Q: What is the target, and where does the binder sit?

A: It is purine nucleoside phosphorylase from Maritalea, possibly just one domain of it. The site combines a strand near the C-terminus, neighbouring helices and an N-terminal loop. Nothing here has been made or measured: all structures and outcomes are computed.

Q: The target sequence is: MTDIAQKADHLSFDGIAHGFFGRAGGVSPAPFDSLNVSIKQGDSQENVTANLTIIADQLGIQPSKFGLLKQVHSINVVQFDGKADWDNRPEADGIVSNVPGTAIGIQTADCGPVLFCDPDNKVIGACHAGWKGAVGGIVHRTLDAMEELGANRHKIHAVLGPCIHPENYEVGDEFKANVLKDWPELEGHFPYPPGATKPHFDLPGTIMHQLESAHLHTAAHLDICTYAKNETYFSHRKATHLDTKTGRQLSAIAIL

The starting binder, a 63-residue miniprotein, is: LPDFDPARRSPEAVREYSRRARREYAPLLRANGFEPDRVTEVYVRSGYLWIQYEGRTYFVRIQ

This is the structural model for those sequences.
């Protein structure tokens, strides 16, 4: 069986499965080709359910044990109780589990998916970090929830998966000013790439800064830009620039 | 080694610092699955060893 997901060495532990899935290996037609996990831009529920089932099979987890969220760009985190209902998902942007035989997942199309694992205590986490969640502290809230499940902060490994990179993430002066009002230490995360007249936002750098402040064991950034690698990953910003629709990928981690 | 910010240093200074850091932190690098000779950039910041390895960015706690 061909592995269709990007893996990270620092999440490769006995009894833990993970994957940063992209476009490949699903059933959806263009413009959602092929492993789309969202109905929001017009893909069918049948295709999305089939794609989520393919991902569950890749992880070795039953769909009924695969916790997913209705993501709303918040800093809310839920504990997964091991009983998934994909038709009635909790509203949150972080999810954690310590239940054997469960998986948890985060969908993205430019926002930062972060997967977390304490391999010694068998606690997993995942969070959706767009600009709002990143500056609002979704990383820290997810780590707090993992500790409530018995994780040791200093044993946690984190990986930031594919997301939009600063050279492709133009923002406006008002956006920069509003972020720096509350977070002045982020001044260095608003570069001006060559030829730019407006600031860009360094989303992965912001997320890595939050991870650094959290006193984890290790972290990694896969250094993959969804906009630049749109043949492999869905990108909302790229689709907007091309005046087309797009899907979303899933990043997921499981306790086997 | 002292805290180091590669963004504020010349490429030559970054290379020299990384050479010393690879040598000094070779045991920590190996313990975390990195071959020191294959590390392309490494420096200390805020109690972490920051590592560029095989096109990816990592940090690990120094303790």
């Amino acid at each position: 069986m061909t592995d269709i997901a990007q893996k990270a060495d620092h999440l490769s532990f006995d009894g833990i499965a993970h994957g940063f899935f992209g476009r490949a290996g699903g059933v959806s037609p263009a413009p959602f080709d092929s492993l789309n996990v969202s109905i929001k831009q017009g893909d069918s529920q049948e295709n999305v359910t089939a794609n989520l089932t393919i991902i569950a099979d890749q992880l070795g987890i039953q769909p009924s044990k695969f916790g997913l969220l209705k993501q709303v760009h918040s800093i809310n985190v839920v504990q997964f109780d091991g009983k998934a209902d994909w038709d009635n998902r909790p509203e949150a942007d972080g999810i954690v589990s310590n239940v054997p035989g469960t998986a948890i997942g985060i969908q993205t199309a430019d926002c930062g998916p972060v997967l977390f694992c304490d391999p010694d205590n068998k606690v997993i986490g995942a969070c959706h970090a767009g600009w709002k969640g990143a500056v609002g502290g979704i990383v820290h809230r997810t780590l707090d929830a993992m500790e409530e499940l018995g994780a040791n902060r200093h044993k946690i490994h984190a990986v930031l998966g594919p997301c939009i990179h600063p050279e492709n993430y133009e923002v406006g002066d008002e956006f920069k000013a509003n972020v720096l009002k509350d977070w002045p230490e982020l001044e260095g995360h608003f570069p001006y790439p060559p030829g730019a007249t407006k600031p860009h936002f360094d989303l992965p750098g912001t997320i890595m800064h939050q991870l650094e402040s959290a006193h984890l064991h290790t972290a990694a950034h896969l250094d993959i830009c969804t906009y630049a690698k749109n043949e492999t990953y869905f990108s909302h910003r790229k689709a907007t620039h091309l005046d087309t629709k797009t899907g979303r990928q899933l990043s997921a981690i499981a306790i086997l | 080694l002292p805290d180091f910010d590669p963004a504020r240093r010349s490429p030559e200074a970054v290379r020299e610092y990384s050479r010393r850091a690879r040598r000094e932190y070779a045991p920590l690098l190996r313990a975390n699955g990195f071959e020191p000779d294959r590390v392309t950039e490494v420096y200390v910041r805020s109690g972490y060893l920051w590592i560029q390895y095989e096109g990816r960015t990592y940090f690990v706690r120094i303790q």

How do they meet?

A: The binder's third strand pairs with the target's backbone at His217, Ala219 and His221. Its Trp50 and Phe59 rest against the target's Met208 and Glu212. Each step edits the baseline, meaning the best binder so far.

Q: What happens with leucine in place of Arg45 and lysine in place of Ser46?

A: The pair comes out far behind in the prediction, with no reliable pose. Arg45, on the binder's first strand, forms a salt bridge with the target's Glu212, which loop residue Ser46 only grazes. Leucine cannot pair with that charge, a plausible cause, though the edits' effects cannot be separated.

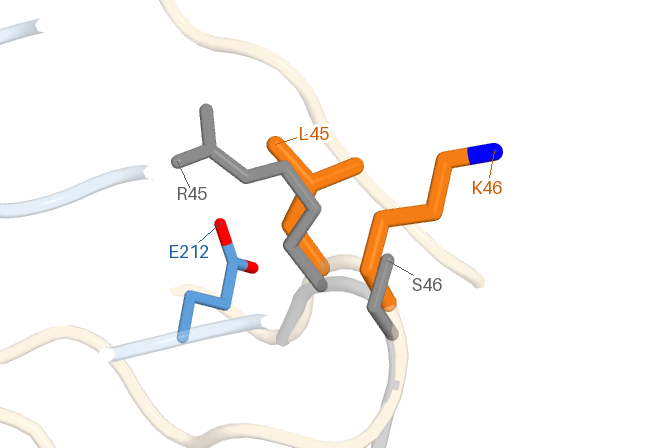
Leucine 45 and lysine 46 overlaid on the baseline pose near the target's Glu212, with old side chains gray, new ones orange and target residues blue. Here and below, any dashes link polar atoms that lie close in one sampled model; the text goes by what most predictions agree on, which may be fewer bonds.

Q: And threonine in place of Arg61?

A: It is predicted to be tolerated, with no real gain, so the baseline stays. This third-strand position keeps its backbone hydrogen bond to the target's His217 and now leans on that residue instead of His154. Arginine's length seems dispensable here.

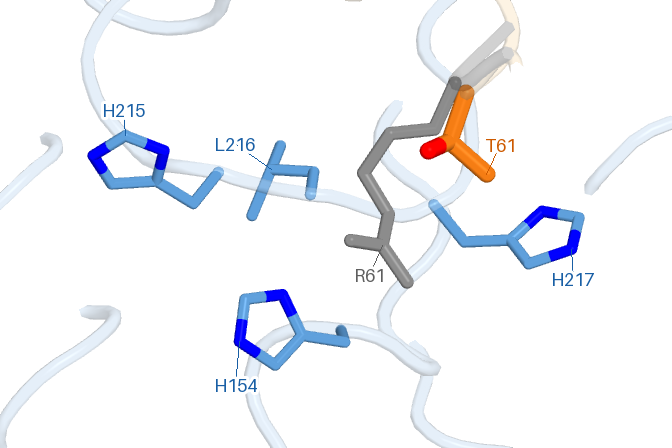
Threonine in place of Arg61, with the target's His154, His215, Leu216 and His217.

Q: Leucine in place of Phe34?

A: It performs about level in silico and is not kept. Phe34, in a binder loop, lies against the target's His10. With leucine the binder adopts another pose and this residue just brushes the target's Pro194, so the tie need not mean that leucine does the same job.

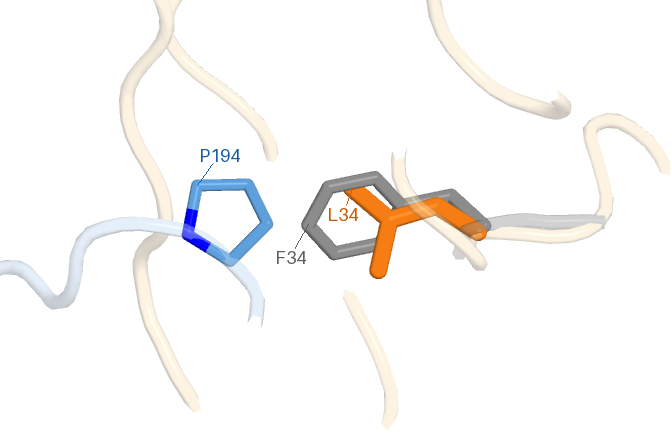
Leucine in place of Phe34 near the target's Pro194, with the earlier binder overlaid on the new pose.

Q: How about glutamine in place of Pro11, with arginine in place of Gln52?

A: Together they come out ahead in the prediction and enter the baseline. Position 11, in the binder's first helix, makes no lasting target contact either way. On the second strand, Gln52 hardly reaches the target's Asp223, whereas arginine forms a salt bridge with it, while the binder's Thr57 loses its hydrogen bonds to that aspartate. Charge pairing may explain the gain, but neither edit is tried alone.

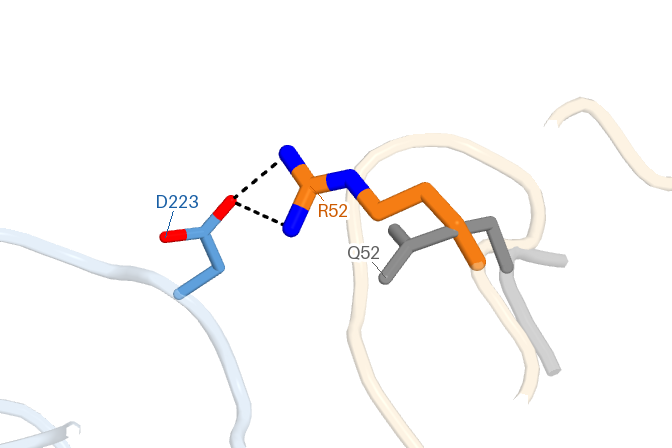
Arginine in place of Gln52, with the target's Asp223.

Q: Serine in place of Thr57?

A: The binder is much less likely to bind, by the model, and has no dependable placement. Thr57, on the third strand, pairs backbone to backbone with the target's His221. Serine retains the hydroxyl but lacks the branching that favors strands, which may loosen this pairing.

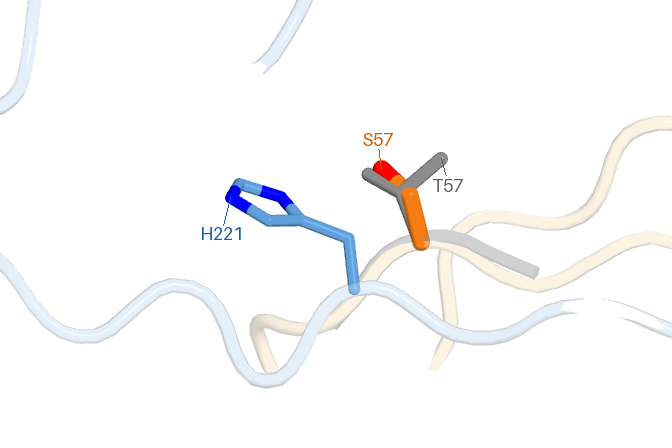
Serine in place of Thr57, overlaid on the baseline pose beside the target's His221.

Q: Glutamine in place of Thr57?

A: It is predicted to be very damaging, again leaving the pose uncertain. Glutamine is polar too, but longer and more flexible, so polarity alone seems insufficient beside the target's His221.

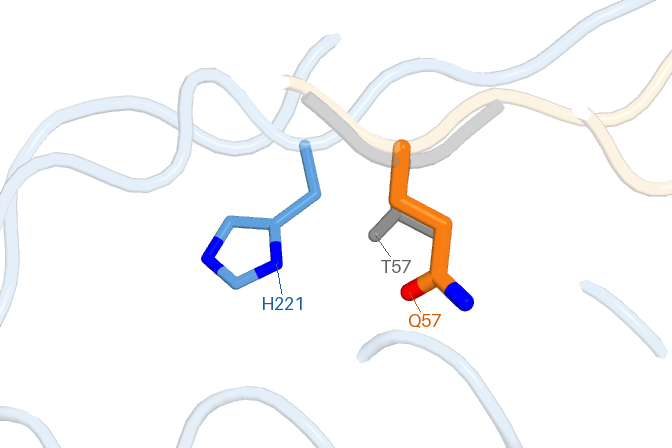
Glutamine in place of Thr57, with the target's His221.

Q: What does asparagine in place of Phe34 do?

A: It underperforms in silico. The loop residue loses its hold on the target's His10, and the binder's Arg61 leaves the target's His154. New polar contacts, including a salt bridge from the binder's Arg56 to the target's Asp9, do not compensate. Given the earlier tie with leucine, the position may prefer a hydrophobic side chain.

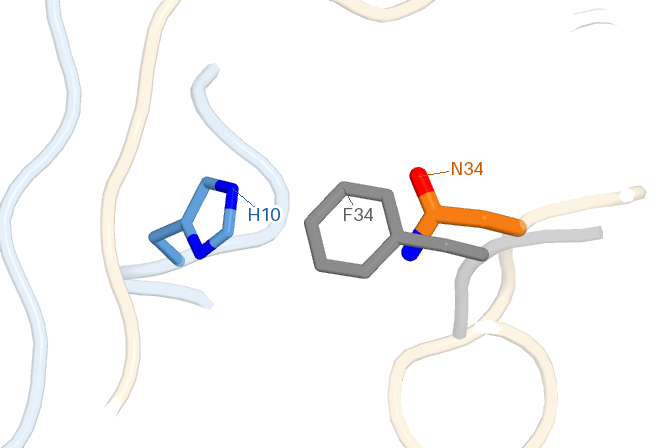
Asparagine in place of Phe34, with the target's His10.

Q: Isoleucine in place of Thr57?

A: This falls far behind in the prediction. The backbone bond to the target's His221 survives, though the binder's Arg61 comes off the target's His154. Those contacts hardly explain so large a loss. Isoleucine is branched but has no hydroxyl, so the position may need threonine's combination of small size, branching and polarity.

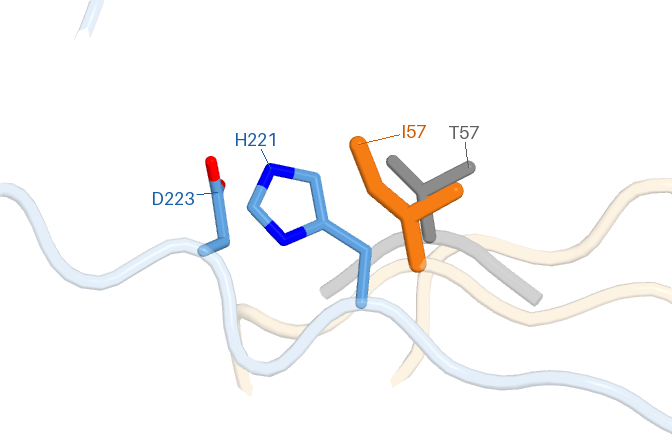
Isoleucine in place of Thr57, with the target's His221 and Asp223.

Q: Methionine in place of Tyr58?

A: It is predicted to destabilize the complex. Both residues reach from the third strand to the target's His10 and Ala220. The binder's Thr57 regains hydrogen bonds to the target's Asp223, but its Arg56 and Arg61 lose packing against the target's Leu222 and His154, respectively. A rigid ring may seat the strand better than a flexible chain.

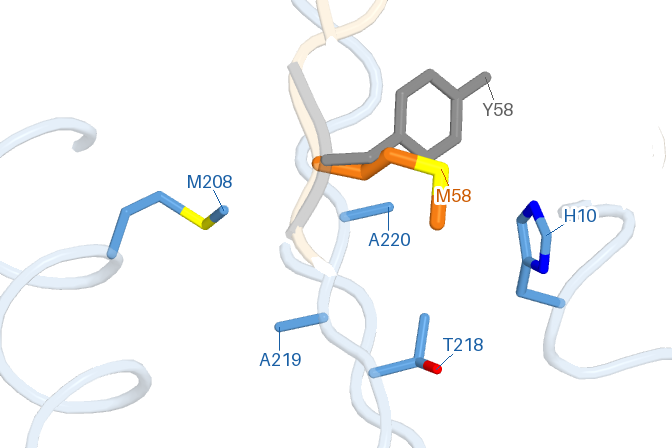
Methionine in place of Tyr58, with target residues including His10 and Ala220.

Q: Leucine in place of Phe59, together with glutamate in place of Arg61?

A: The pair badly underperforms in silico, yielding no trustworthy pose. In the baseline, Phe59 nestles among the target's Met208, Leu211, Glu212 and Ala219, while Arg61 hydrogen-bonds to His154 and lies along Leu216 and His217. Shrinking one side chain and reversing the other's charge could each hurt.

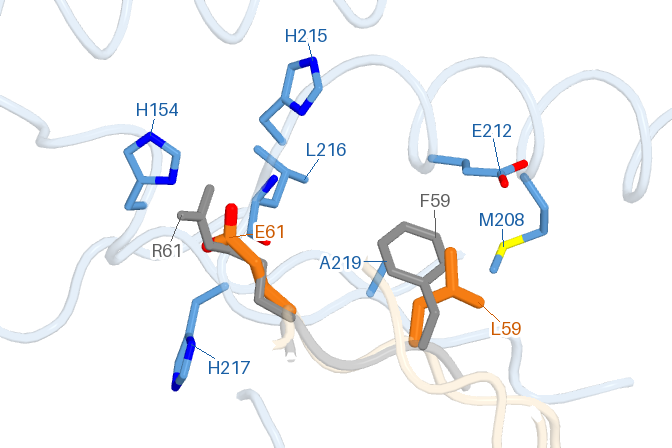
Leucine 59 and glutamate 61, with target residues including His154, Met208, Glu212 and His217.

Q: And glutamate in place of Arg61 alone?

A: That too is predicted to be highly damaging. The pose shifts, and position 61 loses all stable target contact, including its backbone bond to His217. Since threonine is tolerated on the earlier baseline, negative charge is the likelier problem. This edit suffices for a large loss, so leucine's effect at 59 remains unknown.

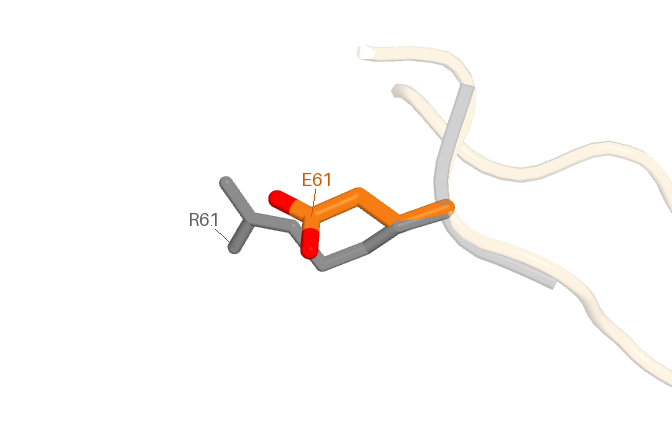
Glutamate in place of Arg61, with the earlier binder overlaid on the new pose.

Q: Glycine in place of Ser46?

A: The binder is about as likely to bind, by the model, and the baseline stands. Only a glancing contact with the target's Glu212 disappears, suggesting that this loop side chain contributes little.

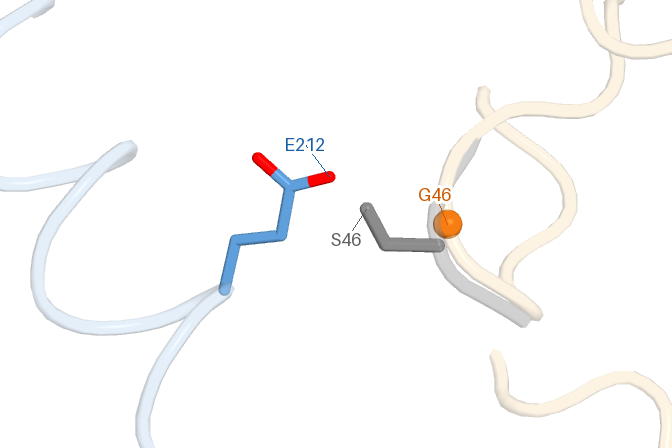
Glycine in place of Ser46, with the target's Glu212.

Q: Tryptophan in place of Arg56?

A: It comes out behind in the prediction. Arg56, on the third strand, touches the target's Leu222 and hydrogen-bonds to its backbone. Tryptophan spreads across the target's Gln6, Ala8, Val159 and Ala220 through Leu222, and its binder neighbours gain bonds to Asp223. However, the bond to Leu222 goes, as does the binder's Arg61 packing on the target's His154. Broader contact apparently cannot replace a flexible, charged hydrogen-bond donor.

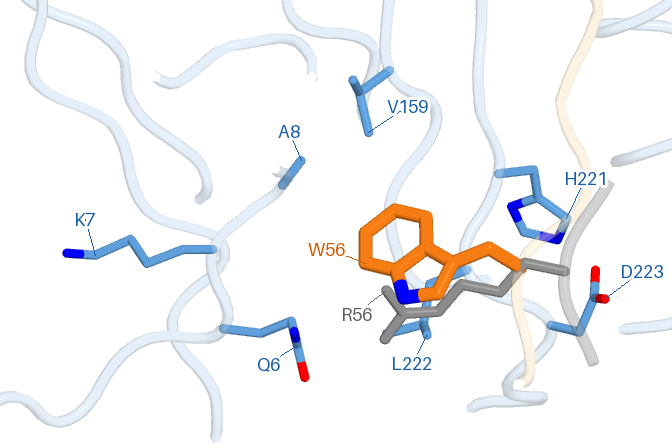
Tryptophan in place of Arg56, with target residues including Gln6, Ala8, Val159 and Leu222.

Q: Aspartate in place of Phe59?

A: It is predicted to destabilize the complex severely, and no convincing pose emerges. Where the ring covers the target's Met208 and Leu211, aspartate would probably bury a charge, close to the equally negative Glu212.

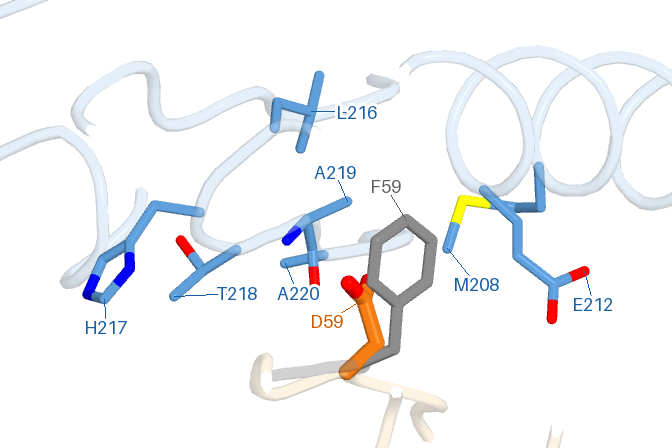
Aspartate in place of Phe59, overlaid on the baseline pose near the target's Met208, Glu212 and Ala219.

Q: Asparagine in place of Tyr48?

A: It outperforms the baseline in silico and is carried forward. Tyr48, on the second strand, lies against the target's Glu212 and His215 and hydrogen-bonds to the backbone of Leu216. Asparagine bonds to the backbone of Glu212 instead. The binder's Arg61 now reaches the target's His215 and the backbone of His154, perhaps because the smaller residue makes room.

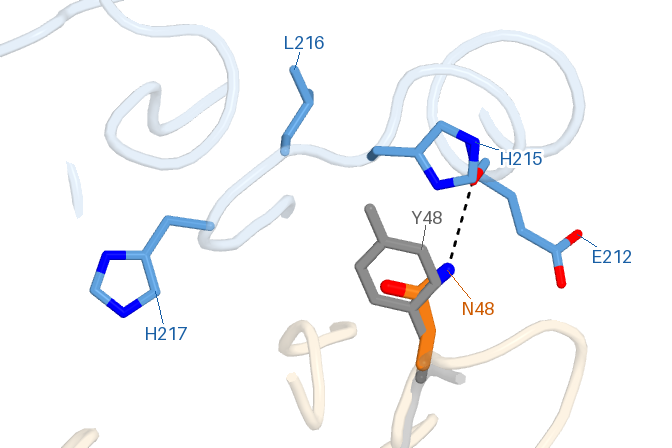
Asparagine in place of Tyr48, with the target's Glu212, His215, Leu216 and His217.

Q: Phenylalanine in place of Ile51?

A: It is predicted to be advantageous and joins the baseline. Neither side chain at this second-strand position keeps contact with the target. The binder's Arg56 switches its hydrogen bond from the backbone of the target's Leu222 to that of Lys7, and its Arg61 gains one to the backbone of His215. Better packing within the binder is possible, but the contacts do not establish the cause.

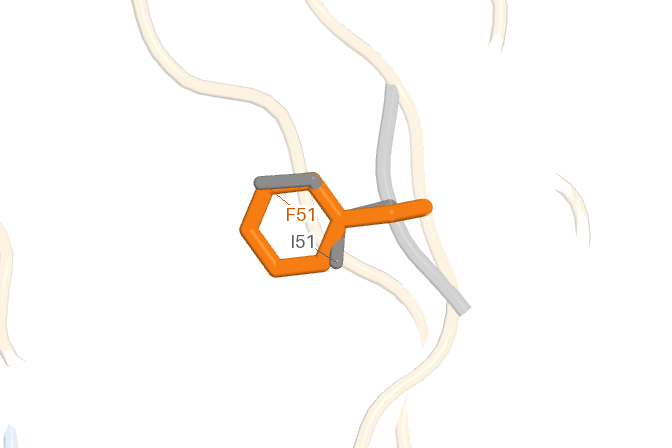
Phenylalanine in place of the binder's Ile51.

Q: Which design is best overall?

A: The one carrying Gln11, Asn48, Phe51 and Arg52. It comes out far ahead of the start in the prediction, with a confidently modelled interface. Its sequence is: LPDFDPARRSQEAVREYSRRARREYAPLLRANGFEPDRVTEVYVRSGNLWFRYEGRTYFVRIQ

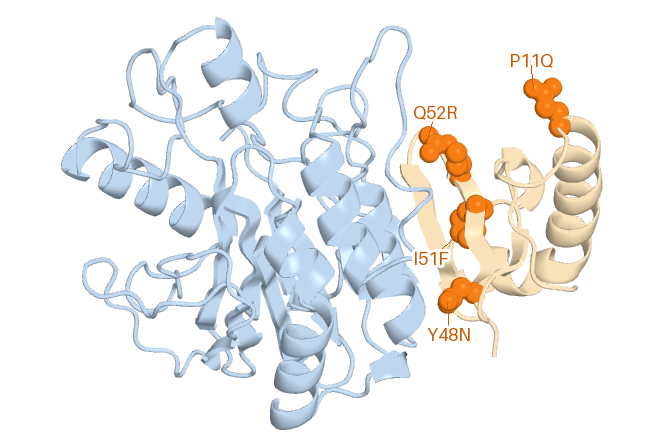
The final complex, with the target pale blue, the binder pale orange and side chains that differ from the start as orange spheres.

Q: So what does this target want from a binder?

A: The predictions favor a strand paired with the target's His217, Ala219 and His221. Along it, they favor threonine at binder position 57, a ring at 58, and phenylalanine at 59 against the target's Met208 and Leu211. Arginines at 56 and 61 donate hydrogen bonds to the target's backbone, although threonine can serve at 61.

Around that strand, the best design sets Arg45 and Trp50 against the target's Glu212, and Arg52 against its Asp223, though none is varied alone. The predictions also prefer a hydrophobic residue at binder position 34, a small polar one at 48, and phenylalanine over isoleucine at 51. They argue against negative charge at 59 or 61, tryptophan at 56, and even seemingly mild replacements for Thr57.